# Mutating a nanobody against a Streptomyces phosphopantetheine-binding protein

The target was a phosphopantetheine-binding protein from Streptomyces.

Target sequence: MPLNSARFELTQVRADILSLLGEHIPVQEGVPDDEDLSARGLTSMAIVALIYSIEDHFEVEIPESQMQLRNFLTVKGITEIVLANQR

Starting nanobody (numbered sequentially, not by an antibody scheme): EVQLQASGGGLVQAGGSLRLSCAASGSNFRFYSYAWYRQSPGKERELVAKSRGRRTEYADSVKGRFTISNDAAKNTVDLQMNSLKPEDTAVYYCNAEPGRIVRAFIGAKDVWGQGTQVTVSS

Predicted starting complex, target first:
Amino acid sequence: MPLNSARFELTQVRADILSLLGEHIPVQEGVPDDEDLSARGLTSMAIVALIYSIEDHFEVEIPESQMQLRNFLTVKGITEIVLANQR
Amino acid sequence: EVQLQASGGGLVQAGGSLRLSCAASGSNFRFYSYAWYRQSPGKERELVAKSRGRRTEYADSVKGRFTISNDAAKNTVDLQMNSLKPEDTAVYYCNAEPGRIVRAFIGAKDVWGQGTQVTVSS
């Protein structure tokens, strides 16, 4: 069940990302995966702070090639970045 | 987006002490590494002390005499200078070097404070 293993890791990663996002924007009512987080007030500097928190929490190093604004504007984008850089 | 203001320089007798302070204003203090440099007339600016996270680096000429410290609550980076010698006479500058993410994501570059004069008389 490779989908079941991926779901379990994705669910935990997504939950942790929402917790980290909650330090910067409101997340208590749920955040659709495709919602543009800038509409909730996520600023460029908050994204920088979020990336530092992500690297610390997940113990990953996000490559410079993936440090583009568009990759961090949705919960889905952020989750995919983390999953792709886990070792 | 950090702005730096250095202070604490002055005239001091050899063997004396001074404490330099670098106040960082603006947002994002935690996203930079901080250092003190100095420059004597006719010479190149040289690193004196650098603080990166919990690690510190010192020029050989100041080891054991100078201590760099960060105070995140006050957004300051201090240089405690003890056992001062006439050769420590220089204009001292604080520097903020952007961390990897801030440099890559928003194009941040090094920030320099205005200098503060330290003069050590014999």

All structures and binding outcomes here were computed predictions, not measurements.

## Variant 1: N28R + F31S + F105T

In the nanobody's CDR1, Asn28 touched target Met45, while Phe31 covered Met45, Val48, Ala49 and Tyr52. In CDR3, Phe105 sat among target Ile47, Val48, Ile51, Met67, Gln68, Leu69 and Phe72. The variant scored below the starting design, which was kept. No reliable pose emerged, perhaps because small polar side chains could not cover these largely hydrophobic surfaces.

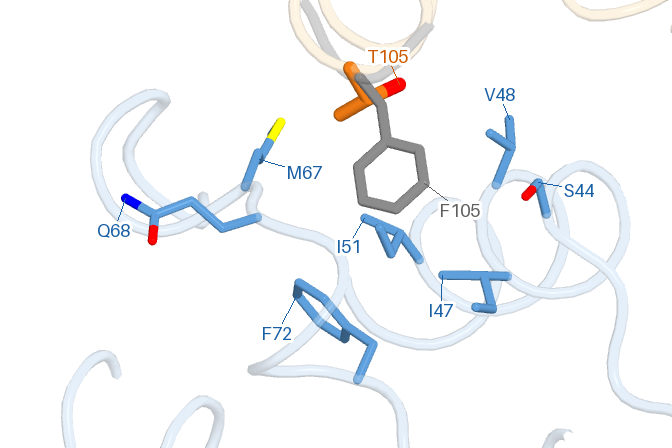
F105T overlaid on the earlier pose, with the old side chain gray, the new one orange and target residues, including Val48 and Met67, blue. These views use one predicted model apiece and draw its polar contacts as dashes; the text counts only contacts that most of the models share.

## Variant 2: I101W

Ile101 in CDR3 lay against target Val48, Ile51, Tyr52 and Met67. Tryptophan was predicted to be helpful, making this the best design so far.

Trp101 left Val48 but added target Glu55, Ile62 and Phe72, hydrogen bonding to Glu55 and making a backbone hydrogen bond with Tyr52. Binder Arg100 gained target Met67 and binder Ile106 gained Ser44 and Val48, although binder Phe31 lost Val48. The indole's broad face and NH donor probably suited this partly polar site.

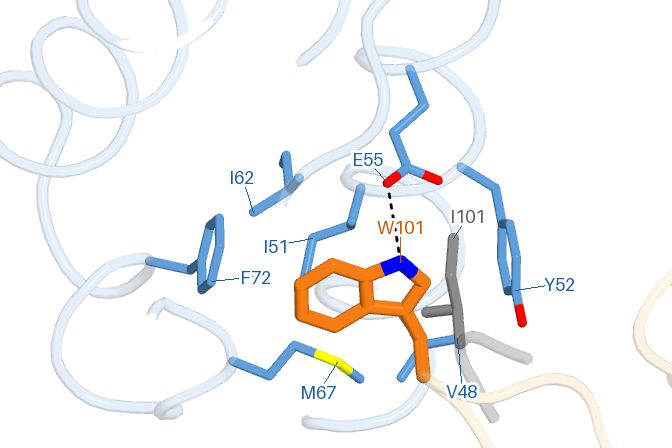
I101W among target Ile51, Tyr52, Glu55, Ile62 and Phe72.

## Variant 3: R100L + V102Y + F105L

In CDR3, Arg100 formed a salt bridge with target Glu55, hydrogen bonded to the Ile62 backbone and touched Met67. Val102 met target Tyr52, and Phe105 filled its hydrophobic patch. Predicted affinity was lower than with I101W alone.

Leu100 kept only Met67, Tyr102 moved to target Met45, and Leu105 reached just Val48, Gln68 and Leu69. Binder Phe31 regained Val48, but in this background the lost polar bonds and packing may have counted for more.

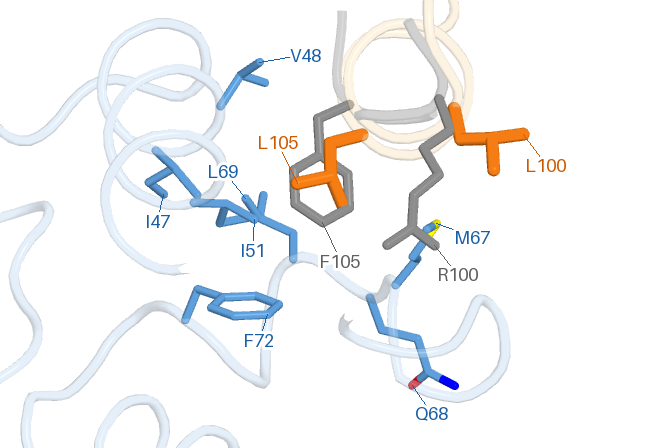
F105L and R100L near target Val48, Met67, Gln68 and Leu69.

## Variant 4: G99R + R100L + F105L

Gly99 in CDR3 only grazed target Tyr52, beside the salt bridge of binder Arg100, while Phe105 supplied broad packing. The variant was predicted to bind far worse and could not be placed reliably. Arginine may have crowded the loop where glycine fitted, though that mutation was not isolated.

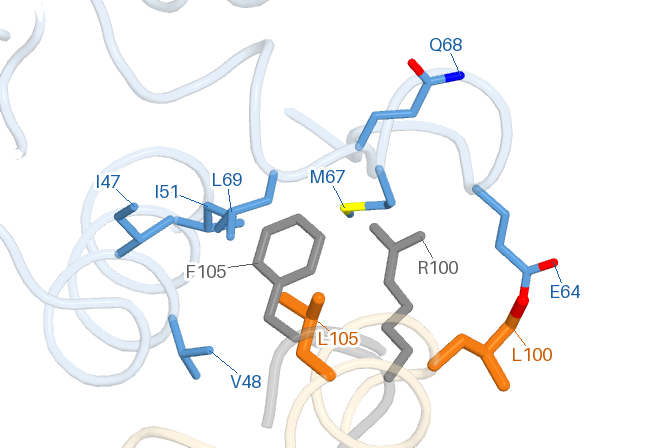
F105L and R100L with target Val48, Glu64, Met67 and Leu69.

## Variant 5: R100G + V102D + I106L

Binder Arg100 engaged target Glu55, Ile62 and Met67, Val102 touched Tyr52, and Ile106 rested on Ser44, Met45 and Val48. Together the mutations were expected to reduce affinity sharply. Without a dependable pose the cause was uncertain: glycine might have loosened the loop, or aspartate brought charge into a nonpolar contact.

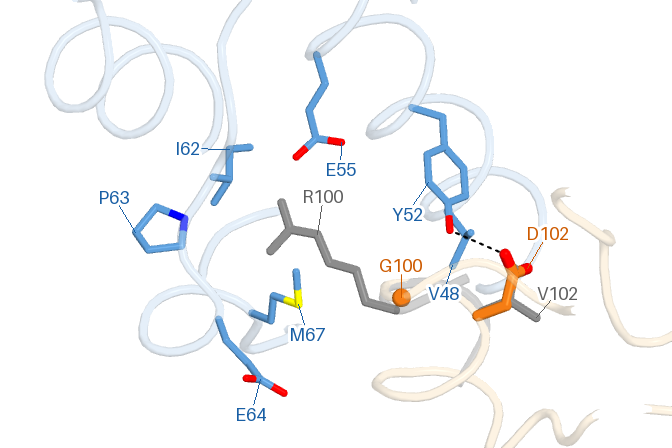
R100G and V102D near target Tyr52, Glu55, Ile62 and Met67.

## Variant 6: F31Q + G99F + F105I

Binder Phe31 covered target Met45, Ala49 and Tyr52, Gly99 skimmed Tyr52, and Phe105 occupied the patch around Val48. This combination scored far below the best design so far and gave no trustworthy pose. Polar glutamine at 31 and bulk at 99 were both plausible causes.

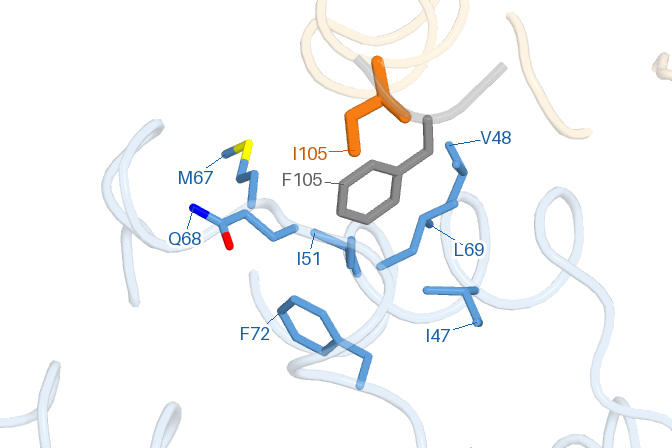
F105I among target Ile47, Val48, Ile51 and Phe72.

## Variant 7: N28S + F31N + F105Y

Binder Asn28 and Phe31 shared target Met45, and the Phe105 ring reached target Ile47, Ile51 and Phe72. The set was predicted to be very harmful, and its binding geometry was unresolved. Asparagine at 31 offered less nonpolar surface, and the tyrosine hydroxyl may have been costly to bury.

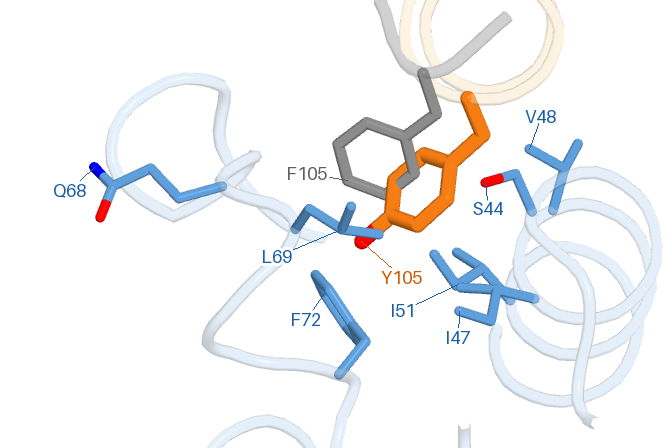
F105Y superimposed on the earlier pose, near target Ile47, Ile51 and Phe72.

## Variant 8: N28S + R30S + F105Y

Binder Asn28 touched target Met45, Arg30 brushed Ala49, and Phe105 lay in the patch around Val48. Predicted affinity was much lower, with no credible pose. Keeping Phe31 had not rescued the shared N28S and F105Y mutations. Tyrosine seemed the likelier problem given its hydrophobic surroundings, but the two were not separated.

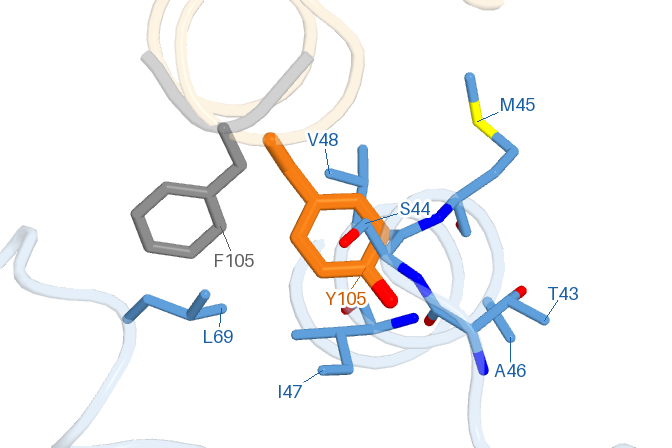
F105Y placed on the earlier pose, beside target Ser44, Met45, Ile47 and Val48.

## Variant 9: A104T

Ala104 in CDR3 made only glancing contact with target Met67. The threonine variant was predicted to bind worse, so I101W remained the only mutation kept. Thr104 touched Met67 just as lightly, leaving the result unexplained by contacts. Its branched side chain may have suited the loop's backbone less well.

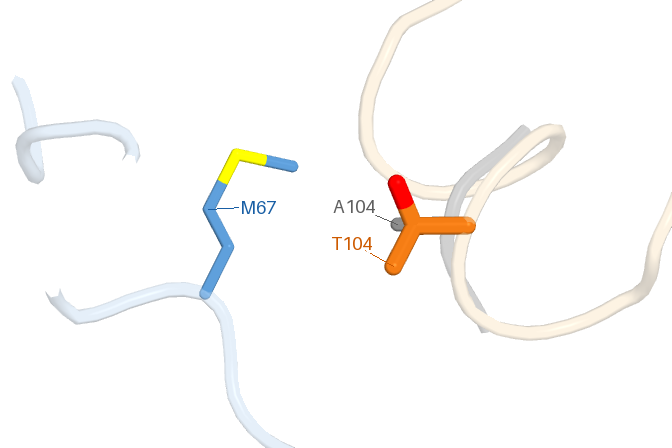
A104T beside target Met67.

## Variant 10: R30S + W101P + F105L

Binder Arg30 grazed target Ala49, Trp101 had hydrogen bonds with Tyr52 and Glu55, and both Trp101 and Phe105 reached Ile51, Met67 and Phe72. The variant scored above the best design so far and replaced it.

Ser30 made no lasting contact. Pro101 retained target Ile51, Tyr52 and Met67, while Leu105 held Val48, Met67, Gln68 and Leu69. Binder Phe31 regained Val48 and added a backbone hydrogen bond with Tyr52, Arg100 gained target Glu61, and Ile106 lost Ser44. Proline may have stiffened the loop in a shape that suited leucine at 105, although no single mutation could be credited.

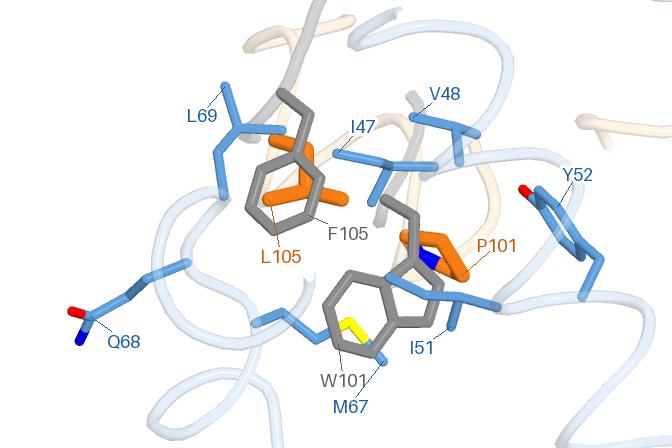
F105L and W101P against target Val48, Ile51, Tyr52 and Met67.

## Variant 11: R100L

Binder Arg100 now touched target Glu61 and Met67 and hydrogen bonded to the Ile62 backbone. Leucine was predicted to be harmless, scoring about the same, and was not adopted. It lay against target Glu64 and Met67, so its packing may have offset the lost hydrogen bond.

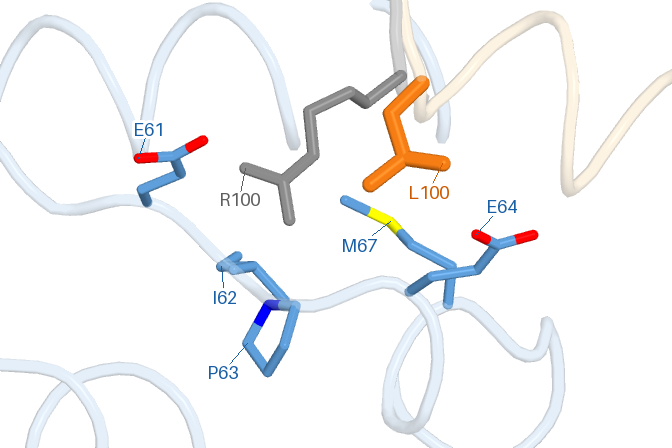
R100L near target Glu61, Ile62, Glu64 and Met67.

## Variant 12: F31Y

Binder Phe31 covered target Met45, Val48, Ala49 and Tyr52, with a backbone hydrogen bond to the last. Adding a hydroxyl was expected to reduce affinity. Tyr31 preserved all these interactions, though binder Val102 lost target Val48. The contacts explained little, but the hydroxyl might have disturbed nearby packing.

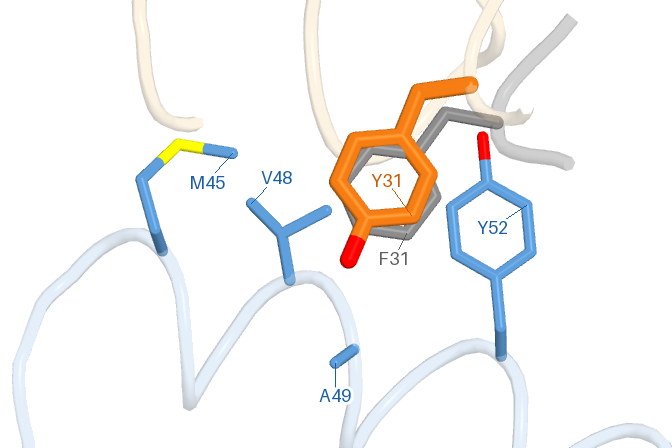
F31Y against target Met45, Val48, Ala49 and Tyr52.

## Variant 13: P101V + A104R + L105Y

Binder Pro101, Ala104 and Leu105 all converged on target Met67. Replacing them was predicted to be strongly harmful, and no convincing pose was found. Arginine and tyrosine may have brought too much bulk and polarity around the methionine.

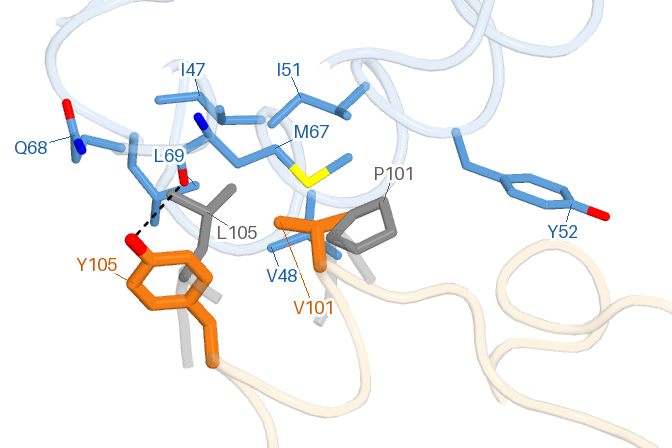
L105Y and P101V near target Ile51, Tyr52, Met67 and Leu69.

## Variant 14: S30F + P101D + L105N

Binder Ser30 had no stable partner, whereas Pro101 and Leu105 covered a surface including target Val48, Ile51 and Met67. The variant scored far below the best design so far, and its placement was uncertain. Aspartate and asparagine would probably have shed water there without finding enough polar partners.

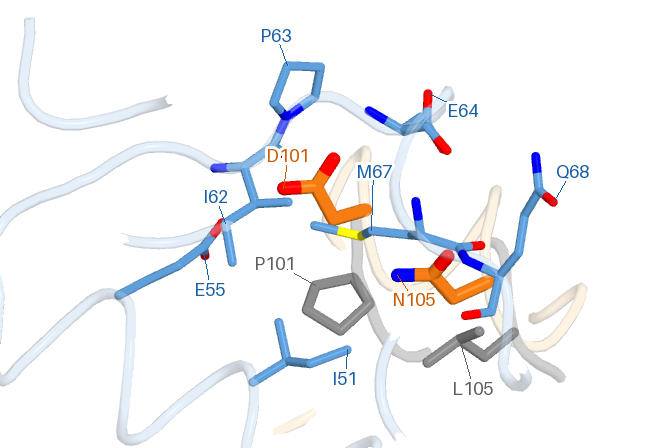
L105N and P101D overlaid on the earlier pose, near target Ile51, Glu55 and Met67.

## Variant 15: R103F

Arg103 in CDR3 formed a salt bridge with target Glu64. With this mutation alone, the nanobody was predicted to bind far worse and lacked a reliable pose. Phenylalanine could not pair with the carboxylate, suggesting that arginine had helped orient the loop, though it might also have supported the loop's shape.

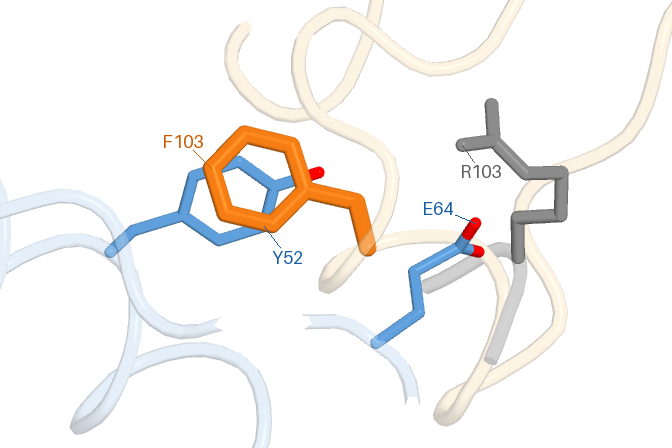
R103F superimposed on the earlier pose, with target Tyr52 and Glu64.

## Variant 16: P101N + R103Y + I106V

Binder Pro101 touched target Ile51, Tyr52 and Met67, Arg103 paired with Glu64, and Ile106 met Met45 and Val48. Predicted affinity was far lower, and new contacts could not be assigned. Given R103F, losing the arginine may have been enough, with reduced nonpolar packing possibly adding to the cost.

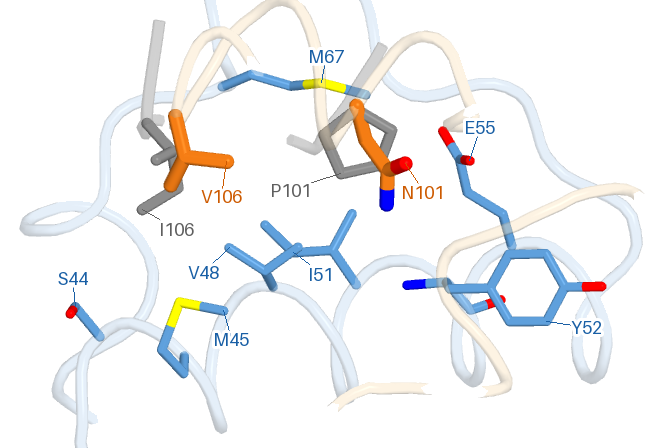
P101N and I106V near target Met45, Val48, Ile51 and Tyr52.

## Variant 17: F31R + R100P + L105F

Binder Phe31 spanned the target helix from Met45 to Tyr52, Arg100 bonded to the Ile62 backbone, and Leu105 lay between Val48 and Leu69. These mutations were expected to reduce affinity greatly.

Arg31 kept only Tyr52, and Pro100 touched target Glu64 and Met67. Phe105 recovered target Ile47, Ile51 and Phe72, and neighbouring contacts shifted. That wider reach apparently could not compensate for lost CDR1 packing or possible strain from adjacent prolines.

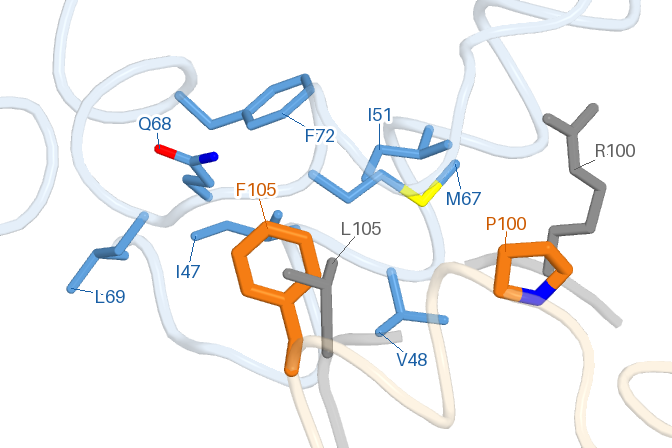
L105F and R100P with target Ile47, Ile51, Met67 and Phe72.

## Variant 18: R100L + V102Y + I106L

Binder Arg100 contacted target Glu61, Ile62 and Met67, Val102 touched only Val48, and Ile106 met Met45 and Val48. Predicted affinity was higher, and this became the best design so far.

Leu100 rested on target Glu64 and Met67, Tyr102 spread across Met45, Val48 and Tyr52, and Leu106 added Ser44. Binder Gly99 gained a backbone hydrogen bond with Tyr52. Since R100L alone had been neutral, the benefit plausibly came from fuller helix coverage at 102, 106 or both. Variant 3 had also carried Leu100, Tyr102 and Leu105, so their value appeared to depend on the surrounding residues.

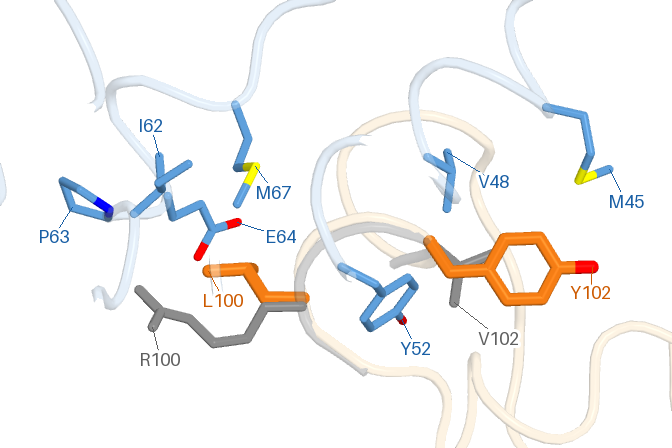
R100L and V102Y against target Met45, Val48, Tyr52, Glu64 and Met67.

## Variant 19: L100R + P101V + L106P

Binder Leu100 touched target Glu64 and Met67, Pro101 met Ile51, Tyr52 and Met67, and Leu106 covered Ser44, Met45 and Val48. The variant was predicted to bind much worse and was dropped. It gave no dependable pose, possibly because removing one proline and introducing another reshaped CDR3.

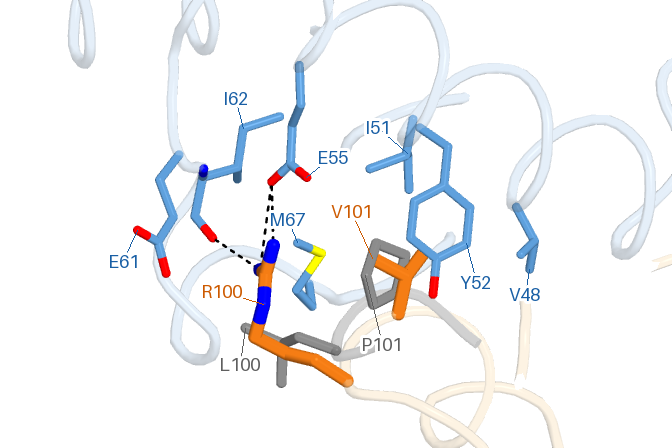
P101V and L100R near target Ile51, Tyr52, Glu55 and Met67.

## The resulting design

Variant 18 was the best overall and was predicted to bind far better than the starting nanobody, from which it differed by R30S + R100L + I101P + V102Y + F105L + I106L.

Final sequence: EVQLQASGGGLVQAGGSLRLSCAASGSNFSFYSYAWYRQSPGKERELVAKSRGRRTEYADSVKGRFTISNDAAKNTVDLQMNSLKPEDTAVYYCNAEPGLPYRALLGAKDVWGQGTQVTVSS

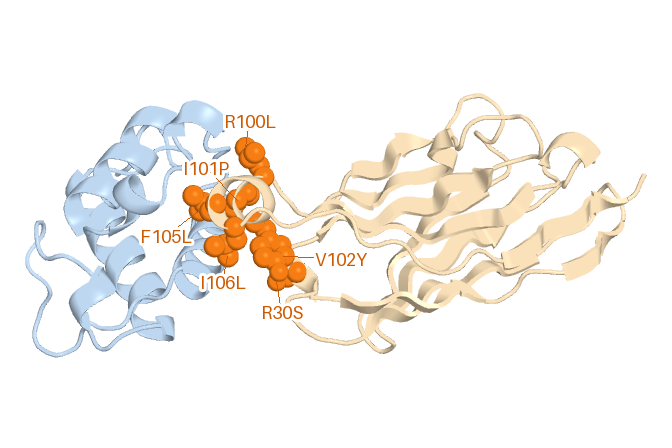
The whole final complex, with the target pale blue, the binder pale orange and side chains that differ from the start as orange spheres.

## What the target wanted from a binder

The predictions favored nonpolar coverage of the target's helical face at Met45, Val48, Ile51 and Tyr52, extending to Met67 and Leu69. On the binder, this meant phenylalanine at 31, a hydrophobic ring at 101, tyrosine at 102 and leucines at 105 and 106. Tryptophan improved on isoleucine at 101, but proline together with Ser30 and Leu105 scored higher still, so larger side chains were not automatically better.

The favored loop kept Gly99 and Ala104 small and accepted arginine or leucine at 100. It also retained Arg103, whose replacement was costly even though its salt bridge was not among the final modelled contacts.

The clearest mutations to avoid were F31Y, A104T and especially R103F, each tested alone. Polar replacements at binder positions 31, 101 and 105, and bulk at 99, were also disfavored in the predictions, though that evidence came mostly from combined mutations.